# Editing a nanobody against restriction endonuclease subunit S

The target, a bacterial restriction endonuclease subunit S or possibly one domain of it: MFSPLNALSQVFTAVVFRDQPPQEDPKGNVRALAIRDLVSSKPLQWHDLPRVAVQDKYLAHCLQPGDVVIPSRGDYYKAWLFPQAEEPVLPVGQLNVIRPSPSIDAGYLVWYLNLKATQAKISLMLTGSSIKALTKTSLVSLEIETPDLPRQRRIAELDQTTRRIRAIRHRLSELDDAEIAYVTSQLLRAGGAHA

The starting binder, a 121-residue nanobody: QVQLQESGGGLVQAGGSLRLSCAASRSVKRIYVNNWYRQPPGMQRELVATINNDESTDYADSVKGRFTISRDRARNTVYLQMNSLKPEDTGVYYCNALGRPSSSSRWKYYWGQGTQVTVSS

Modelled complex:
């Protein structure tokens, strides 16, 4: 069964500051999430986001646990789940925020949005001639396959486990690369020894 | 140190009512939004009700018309009035707040430890 995203969630656009984006401030009252944090090759680390100082009225726009974030511009539209976190995170700039209703599991939604087939559909929705955009209007119309909640949860659990395994393998690969770099560096130096 | 304390849970017959309370400790002076979440047995936690800084409220579809969130700012307490309870309302109910001490610029999410609600058929 398919339902439009608008029927399964509320969608918000991120705050755009009138003058300039808030600057990093160690004494800031919230952490800021920008599009660059979502499109990086590194896994998103919510606790490493910079702090910024904003007026209290912007707290209404902070992420809630279970929200899903996705870029609204550019070439990459990977979705990310906002977990249970200690500090509020304010999405800023070129981002869409999806707040799932109880009818759809948040982990399932993130998995579904990140499927190659779904990403291909998203690419067809993009607007703009120079810089592509995934508008709120287009995003809310995206049709989501919605099996019953128990099946959604099983898929979400499998995806979470797979992501954890993949992260561990990536970390091991990085450690291997560092070791190879060290060993090859030592071999090169050995060739320069004096006679 | 800074905590939310839920109370009012228990066993109730289907069709009955319960009123949950969530008191914030004195050190939580400013609360921007209060939420109630629930976790049914063997399921993920889900948002049930929200009361915003401007007093506007929002509810999950499954509880609209049956549950009411309210807040007593003087007692720093939020309530969830649950009427016409059904067995599917069974679960652990958690209070959640976005708040801070008055002397700090840093907002934090605060969670209670949860209160069990069991609705028998």
């Amino acid at each position: 069964m398919f339902s439009p995203l608008n029927a399964l969630s509320q969608v918000f656009t991120a705050v755009v500051f009138r003058d300039q984006p808030p600057q990093e401030d160690p004494k800031g009252n919230v952490r800021a999430l920008a599009i660059r944090d979502l499109v990086s090759s590194k896994p998103l680390q919510w606790h490493d986001l910079p702090r910024v100082a904003v007026q209290d009225k912007y707290l209404a726009h902070c992420l809630q646990p279970g929200d899903v974030v996705i870029p609204s511009r550019g070439d990459y539209y990977k979705a990310w789940l906002f977990p249970q976190a200690e500090e509020p995170v304010l999405p800023v700039g070129q981002l869409n925020v999806i707040r799932p209703s109880p009818s759809i599991d948040a982990g399932y939604l993130v998995w579904y949005l990140n499927l190659k087939a779904t990403q291909a559909k998203i690419s067809l929705m993009l607007t703009g001639s120079s810089i592509k955009a995934l508008t709120k209007t287009s995003l809310v119309s995206l049709e989501i396959e919605t099996p019953d909640l128990p099946r959604q949860r099983r898929i979400a659990e499998l995806d979470q486990t797979t992501r954890r395994i993949r992260a561990i393998r990536h970390r091991l690969s990085e450690l291997d690369d560092a070791e190879i770099a060290y060993v090859t560096s030592q071999l090169l130096r050995a060739g320069g020894a004096h006679a | 140190q800074v905590q939310l304390q839920e109370s009012g849970g228990g066993l109730v017959q289907a069709g009955g009512s319960l009123r949950l309370s969530c008191a914030a400790s004195r050190s939580v002076k400013r609360i921007y939004v209060n939420n109630w979440y629930r976790q049914p047995p063997g399921m993920q936690r889900e948002l049930v009700a929200t009361i915003n800084n401007d007093e506007s409220t929002d509810y999950a579809d499954s509880v609209k018309g049956r549950f009411t969130i309210s807040r007593d700012r003087a007692r720093n307490t939020v309530y969830l009035q649950m009427n016409s309870l059904k067995p599917e309302d069974t679960g652990v109910y958690y209070c959640n707040a976005l708040g801070r001490p008055s002397s700090s610029s840093r907002w934090k999410y605060y969670w209670g430890q949860g209160t069990q609600v069991t609705v028998s058929s």

The site combined helical target residues (D56, L59, A60, R153), strand residues (Q10, R99) and loops, notably K27–N29, C62–P65 and Q84–P88. The binder met it with both its CDR loops and its framework.

All structures and binding outcomes here were predicted from modelled complexes, not measured. Numbering is sequential along each chain, and residues belong to the binder unless marked as the target's.

## Round 1: Y32→W + Y109→L

With Y32→W + Y109→L, the modelled interface deteriorated. Y32 had rested on target L59 and A60, while Y109 had hydrogen-bonded to target L63's backbone and touched target P65, E87 and P88. The variant could not be placed reliably, leaving the cause open, and the starting design remained the running best.

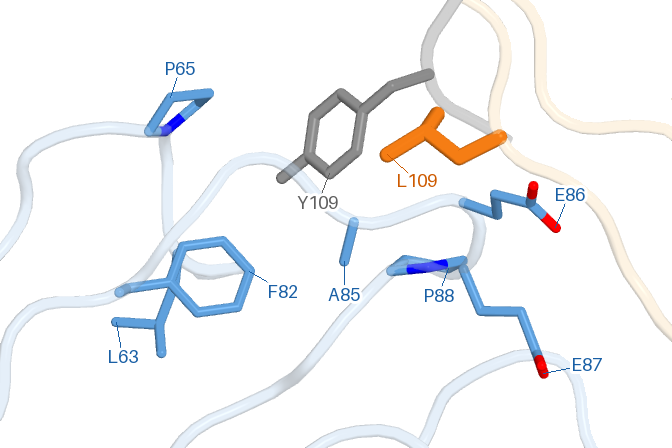
Y109→L near target L63, P65 and A85–P88, with the old side chain gray, the new one orange and the target blue. The close-ups each come from a single predicted structure, whose polar contacts are dashed; some don't hold up in repeat predictions, and the text doesn't count them.

## Round 2: R30→K + D58→F + W107→P

R30→K + D58→F + W107→P was predicted to be advantageous and became the running best. K30 formed a salt bridge with target D56, where arginine had held no steady contact. Aspartate 58 had only grazed target Q10, whereas phenylalanine lay against target Q10 and F12. P107 kept tryptophan's contact with target L59, trading target D56 and P88 for N29. Charge pairing and aromatic packing may both have helped.

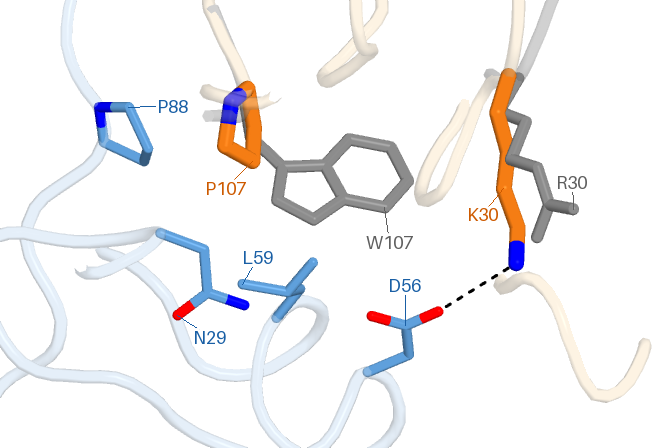
W107→P and R30→K near target N29, D56, L59 and P88.

## Round 3: Y32→A + N52→K + P107→A + Y109→R

The modelled interface deteriorated sharply with Y32→A + N52→K + P107→A + Y109→R, and no dependable pose emerged. Three rings that had covered target L59 or P88 were gone, and a charge replaced N52 beside target A60. Lost nonpolar coverage was a plausible cause.

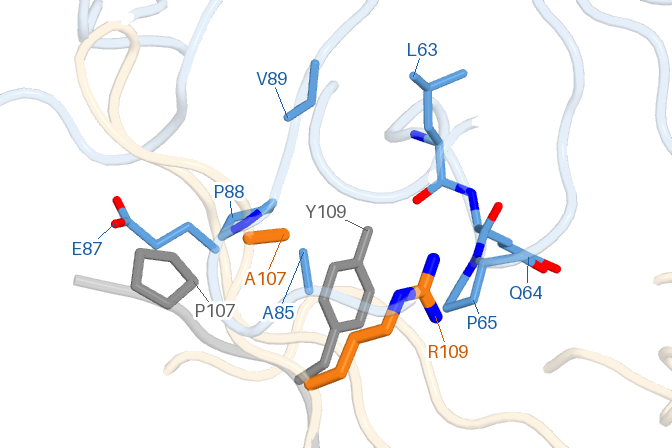
Y109→R and P107→A, overlaid on the earlier pose, near target L63–P65, E87 and P88.

## Round 4: F58→W + L98→M + R106→K + Y109→L

F58→W + L98→M + R106→K + Y109→L was predicted to be severely damaging. L98 had nestled against target L59, C62 and P88, and Y109's side-chain hydrogen bond was one leucine cannot make. With the pose uncertain, no single edit could be blamed, although Y109→L had also featured in round 1.

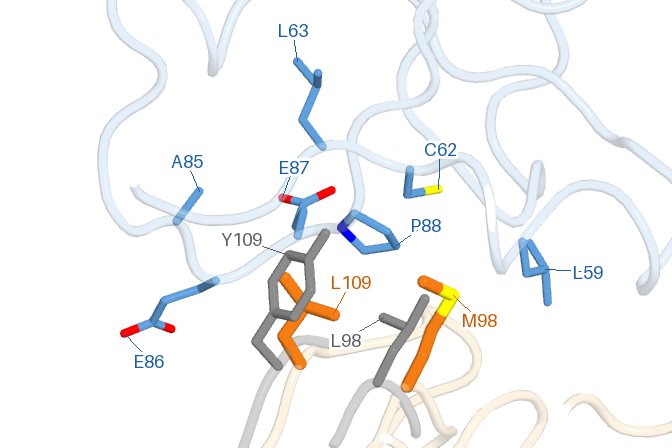
Y109→L and L98→M near target L59, C62, L63 and A85–P88.

## Round 5: K108→R + Y109→W

K108→R + Y109→W improved the modelled interface and was carried forward. Lysine had hardly reached target E86, but arginine, with its broad charged tip, formed a salt bridge there. W109 gave up the hydrogen bond to target L63, yet packed against target E86 and kept the backbone-to-backbone bond with it. Tyrosine's hydroxyl was evidently dispensable in this combination.

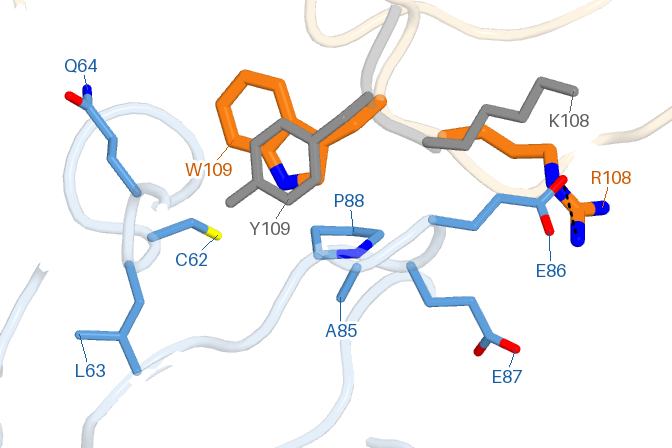
Y109→W and K108→R near target C62–Q64 and A85–P88.

## Round 6: Y32→F + V33→I + N52→Y + G99→L

The modelled interface improved with Y32→F + V33→I + N52→Y + G99→L, giving a new running best. F32 and I33 preserved the contacts with target D56, L59 and A60, while L99 found no steady partner. The longer Y52 exchanged packing on target A60 for a hydrogen bond to target R99. That bond may have contributed, as may added packing by L98 and W109.

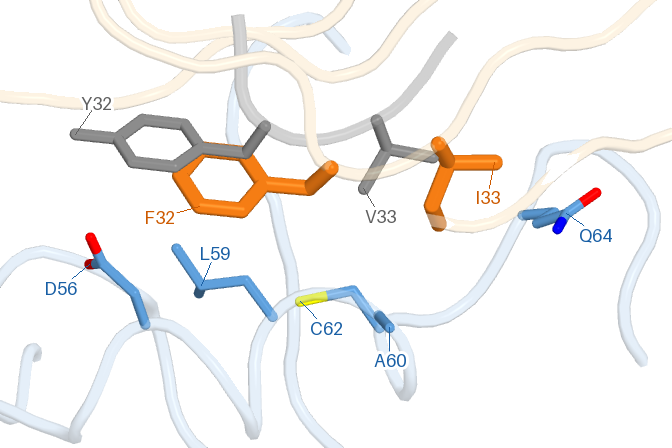
Y32→F and V33→I near target D56, L59, A60, C62 and Q64.

## Round 7: K29→S + S105→G + R106→L

K29→S + S105→G + R106→L was predicted to be tolerated, ranking about level, and was not kept. Positions 29 and 105 had no steady contacts. R106 had hydrogen-bonded to the backbone of target P26 and G28 but sat near the like-charged target R51; leucine simply rested on target N29. Relief from repulsion may have offset those lost bonds and R108's lost salt bridge.

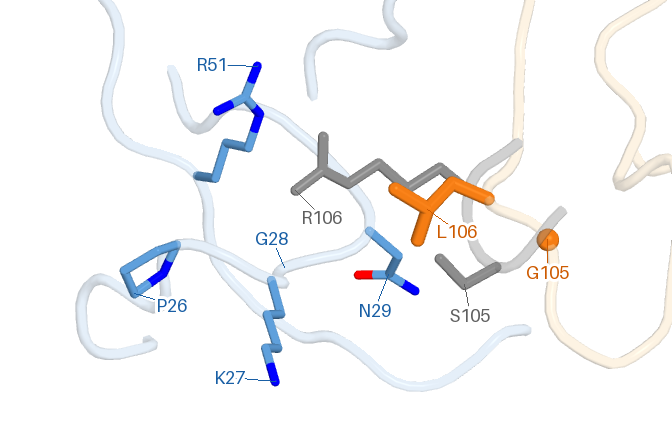
R106→L and S105→G near target P26–N29 and R51.

## Round 8: F58→L + P107→W

F58→L + P107→W was predicted to be damaging. L58 lost touch with target Q10. W107 hydrogen-bonded to target D56 and packed on target L59 and P88, but K30's salt bridge and some packing by I33 and L98 disappeared. The bulky ring may have gained contacts at its neighbours' expense.

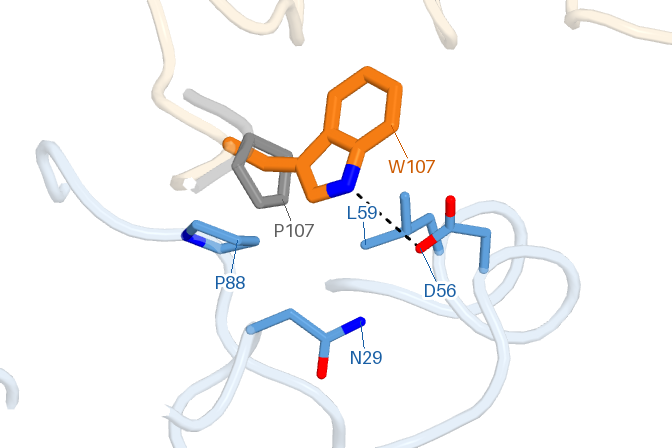
P107→W near target N29, D56, L59 and P88.

## Round 9: F58→L + L98→D + P107→S + R108→A

Under F58→L + L98→D + P107→S + R108→A, the modelled interface deteriorated greatly and the pose became unreliable. The edits put polar groups where L98 and P107 had covered target L59, and removed the charge paired with target E86. Burying aspartate against a nonpolar patch was probably costly, though it was not tested alone.

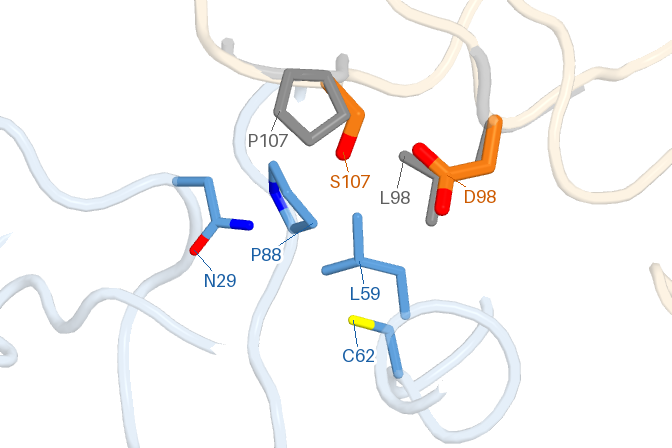
P107→S and L98→D, overlaid on the earlier pose, near target N29, L59, C62 and P88.

## Round 10: R106→A + R108→S

R106→A + R108→S was predicted to be highly damaging. A106 made no steady contact, and S108 replaced the salt bridge to target E86 with a bond to its backbone. Round 7 had tolerated losing both R106 and that bridge, so these short side chains may have left too little packing to compensate.

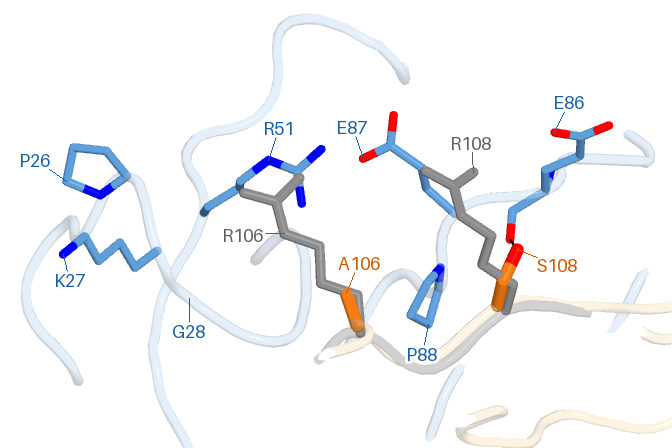
R106→A and R108→S near target P26–G28, R51 and E86–P88.

## Round 11: F32→L + N35→D + F58→L + R106→M

F32→L + N35→D + F58→L + R106→M made the modelled interface deteriorate badly. Two rings that had packed on target L59 and Q10 were removed, and N35, hydrogen-bonded to target Q64, became an acid unable to donate from its side chain. Without a trustworthy pose, these remained only suspects.

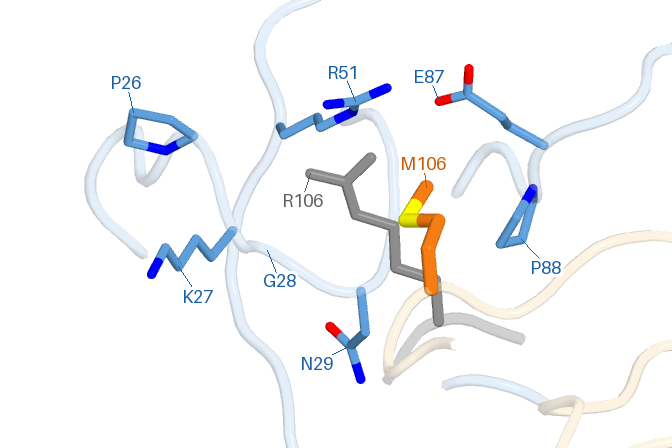
R106→M near target P26–N29, R51, E87 and P88.

## Round 12: I33→T + T50→I + R100→T + P107→N

I33→T + T50→I + R100→T + P107→N was predicted to be severely damaging, and no convincing placement was found. Threonine could not replace R100's salt bridge to target D56, and polar groups took over from nonpolar ones facing target L59 and A60. Either loss could have mattered.

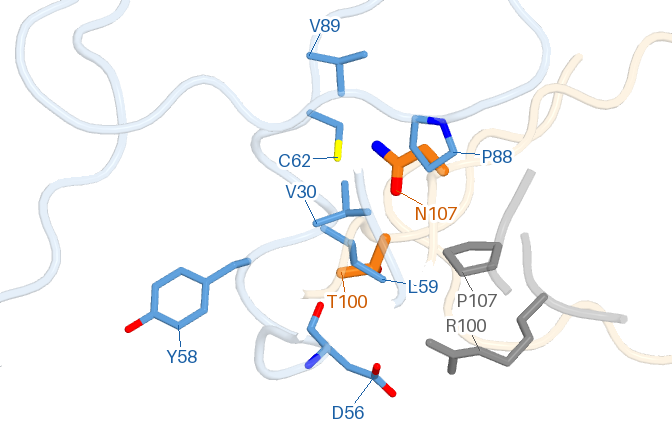
P107→N and R100→T, overlaid on the earlier pose, near target D56, L59, C62 and P88.

## Round 13: Y52→S + R106→I

A steep deterioration of the modelled interface followed Y52→S + R106→I. Serine lost the hydrogen bond to target R99, and isoleucine only brushed target G28 and N29. Its branching near the backbone may have fitted less well than round 7's leucine, although the loss of Y52 could equally have been responsible.

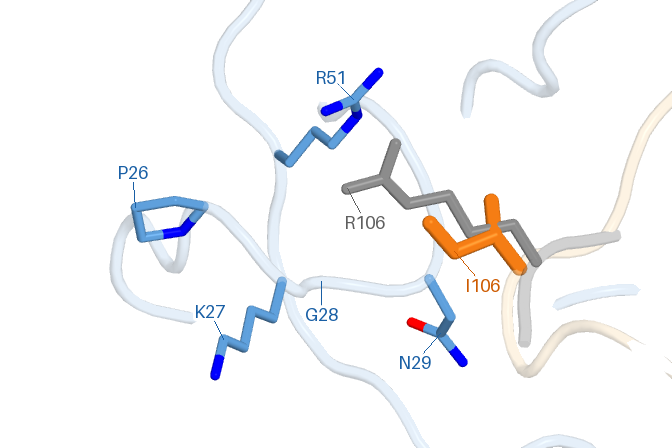
R106→I near target P26–N29 and R51.

## Round 14: N53→E + S103→D + S105→G + R106→L

N53→E + S103→D + S105→G + R106→L was predicted to be advantageous and became the running best. As in round 7, L106 settled on target N29, shedding arginine's backbone bonds and like-charge contact, and R108 lost its salt bridge. E53, D103 and G105 had no steady partners, so contacts did not explain why this combination did better.

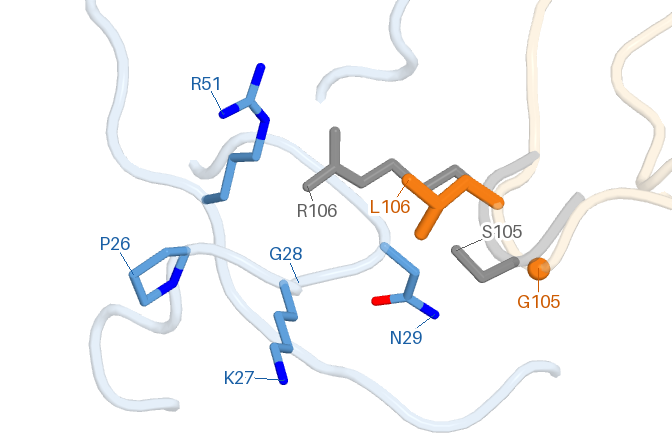
R106→L and S105→G near target P26–N29 and R51.

## Round 15: L98→F + R100→K + L106→W + P107→Q

With L98→F + R100→K + L106→W + P107→Q, the modelled interface deteriorated drastically. Larger side chains replaced three residues fitted against target N29, L59 and P88, and target D56's partner R100 was shortened. Crowding was plausible, but the pose was too uncertain to confirm it.

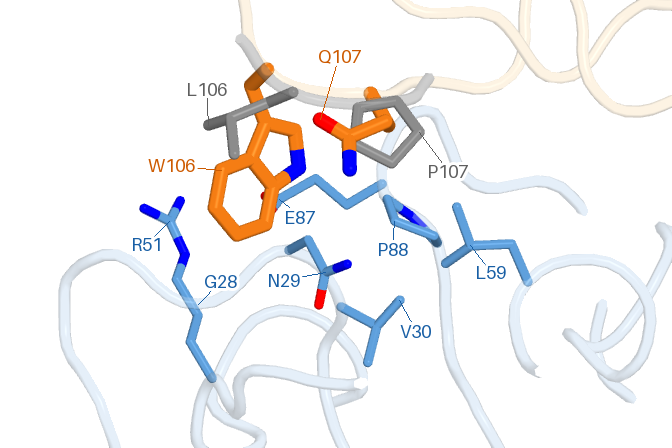
L106→W and P107→Q near target G28–V30, R51, L59 and P88.

## Round 16: K29→S + N34→T

K29→S + N34→T improved the modelled interface and was adopted. Neither position touched the target steadily before or after. Elsewhere, R108 gained a salt bridge with target E87 and L47 left target R99, suggesting an indirect effect, perhaps on loop shape.

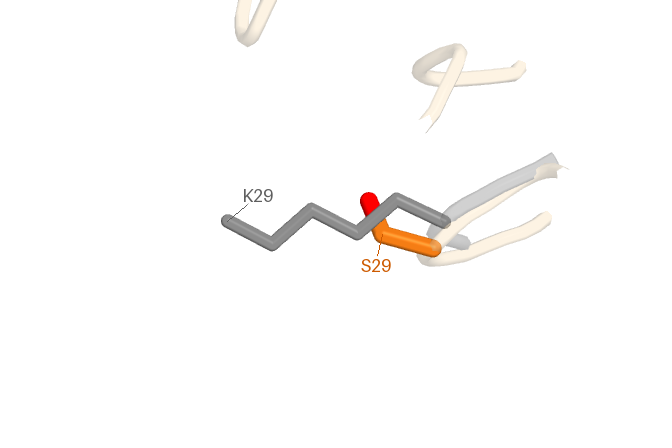
K29→S, with no target residue close enough to draw.

## Round 17: N35→T + T50→V + Y52→F + W109→L

N35→T + T50→V + Y52→F + W109→L was predicted to be highly damaging, with no reliable pose. N35 and Y52 had hydrogen-bonded to target Q64, and Y52 also to target R99, bonds that phenylalanine's ring cannot make. Leucine probably could not match W109's spread across target Q64, P65, A85 and E86.

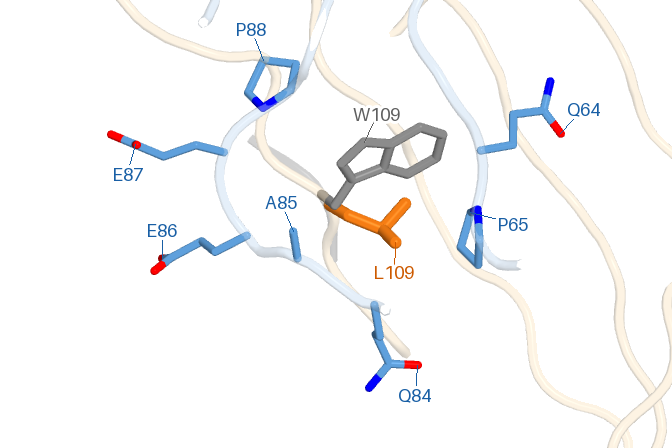
W109→L, overlaid on the earlier pose, near target Q64, P65 and Q84–P88.

## The final design

The overall best came from round 16 and carried the edits of rounds 2, 5, 6, 14 and 16. Its modelled interface was confidently placed and greatly improved over the start.

Final sequence: QVQLQESGGGLVQAGGSLRLSCAASRSVSKIFITNWYRQPPGMQRELVATIYEDESTFYADSVKGRFTISRDRARNTVYLQMNSLKPEDTGVYYCNALLRPSDSGLPRWYWGQGTQVTVSS

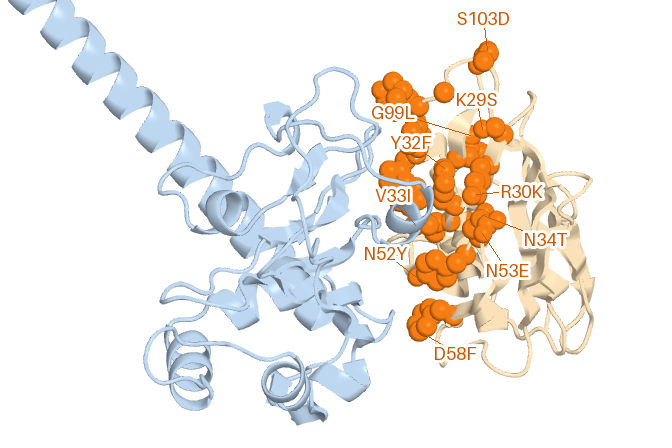
The final complex, with the target pale blue, the binder pale orange and side chains differing from the start as orange spheres.

## What this target wants

The predictions favored nonpolar cover over target L59, A60, C62 and P88, supplied by F32, I33, L98 and P107. Around it, they favored positive partners for the target's acids: K30 and R100 for target D56, and R108 for target E86 or E87.

They also favored hydrogen bonds from N35 and Y52 to target Q64 and R99, phenylalanine at 58 against target Q10, and a large aromatic at 109 along the target's A85–E86 loop. Leucine or arginine served at 106. Framework residues Y37, Q44, E46, A60 and W111 added contacts but were never varied.

The predictions argued against leucine at 58 or 109, short side chains at 108, and replacing L98 or P107. Because edits always came in groups, these were patterns across combinations, and no single edit's effect was isolated.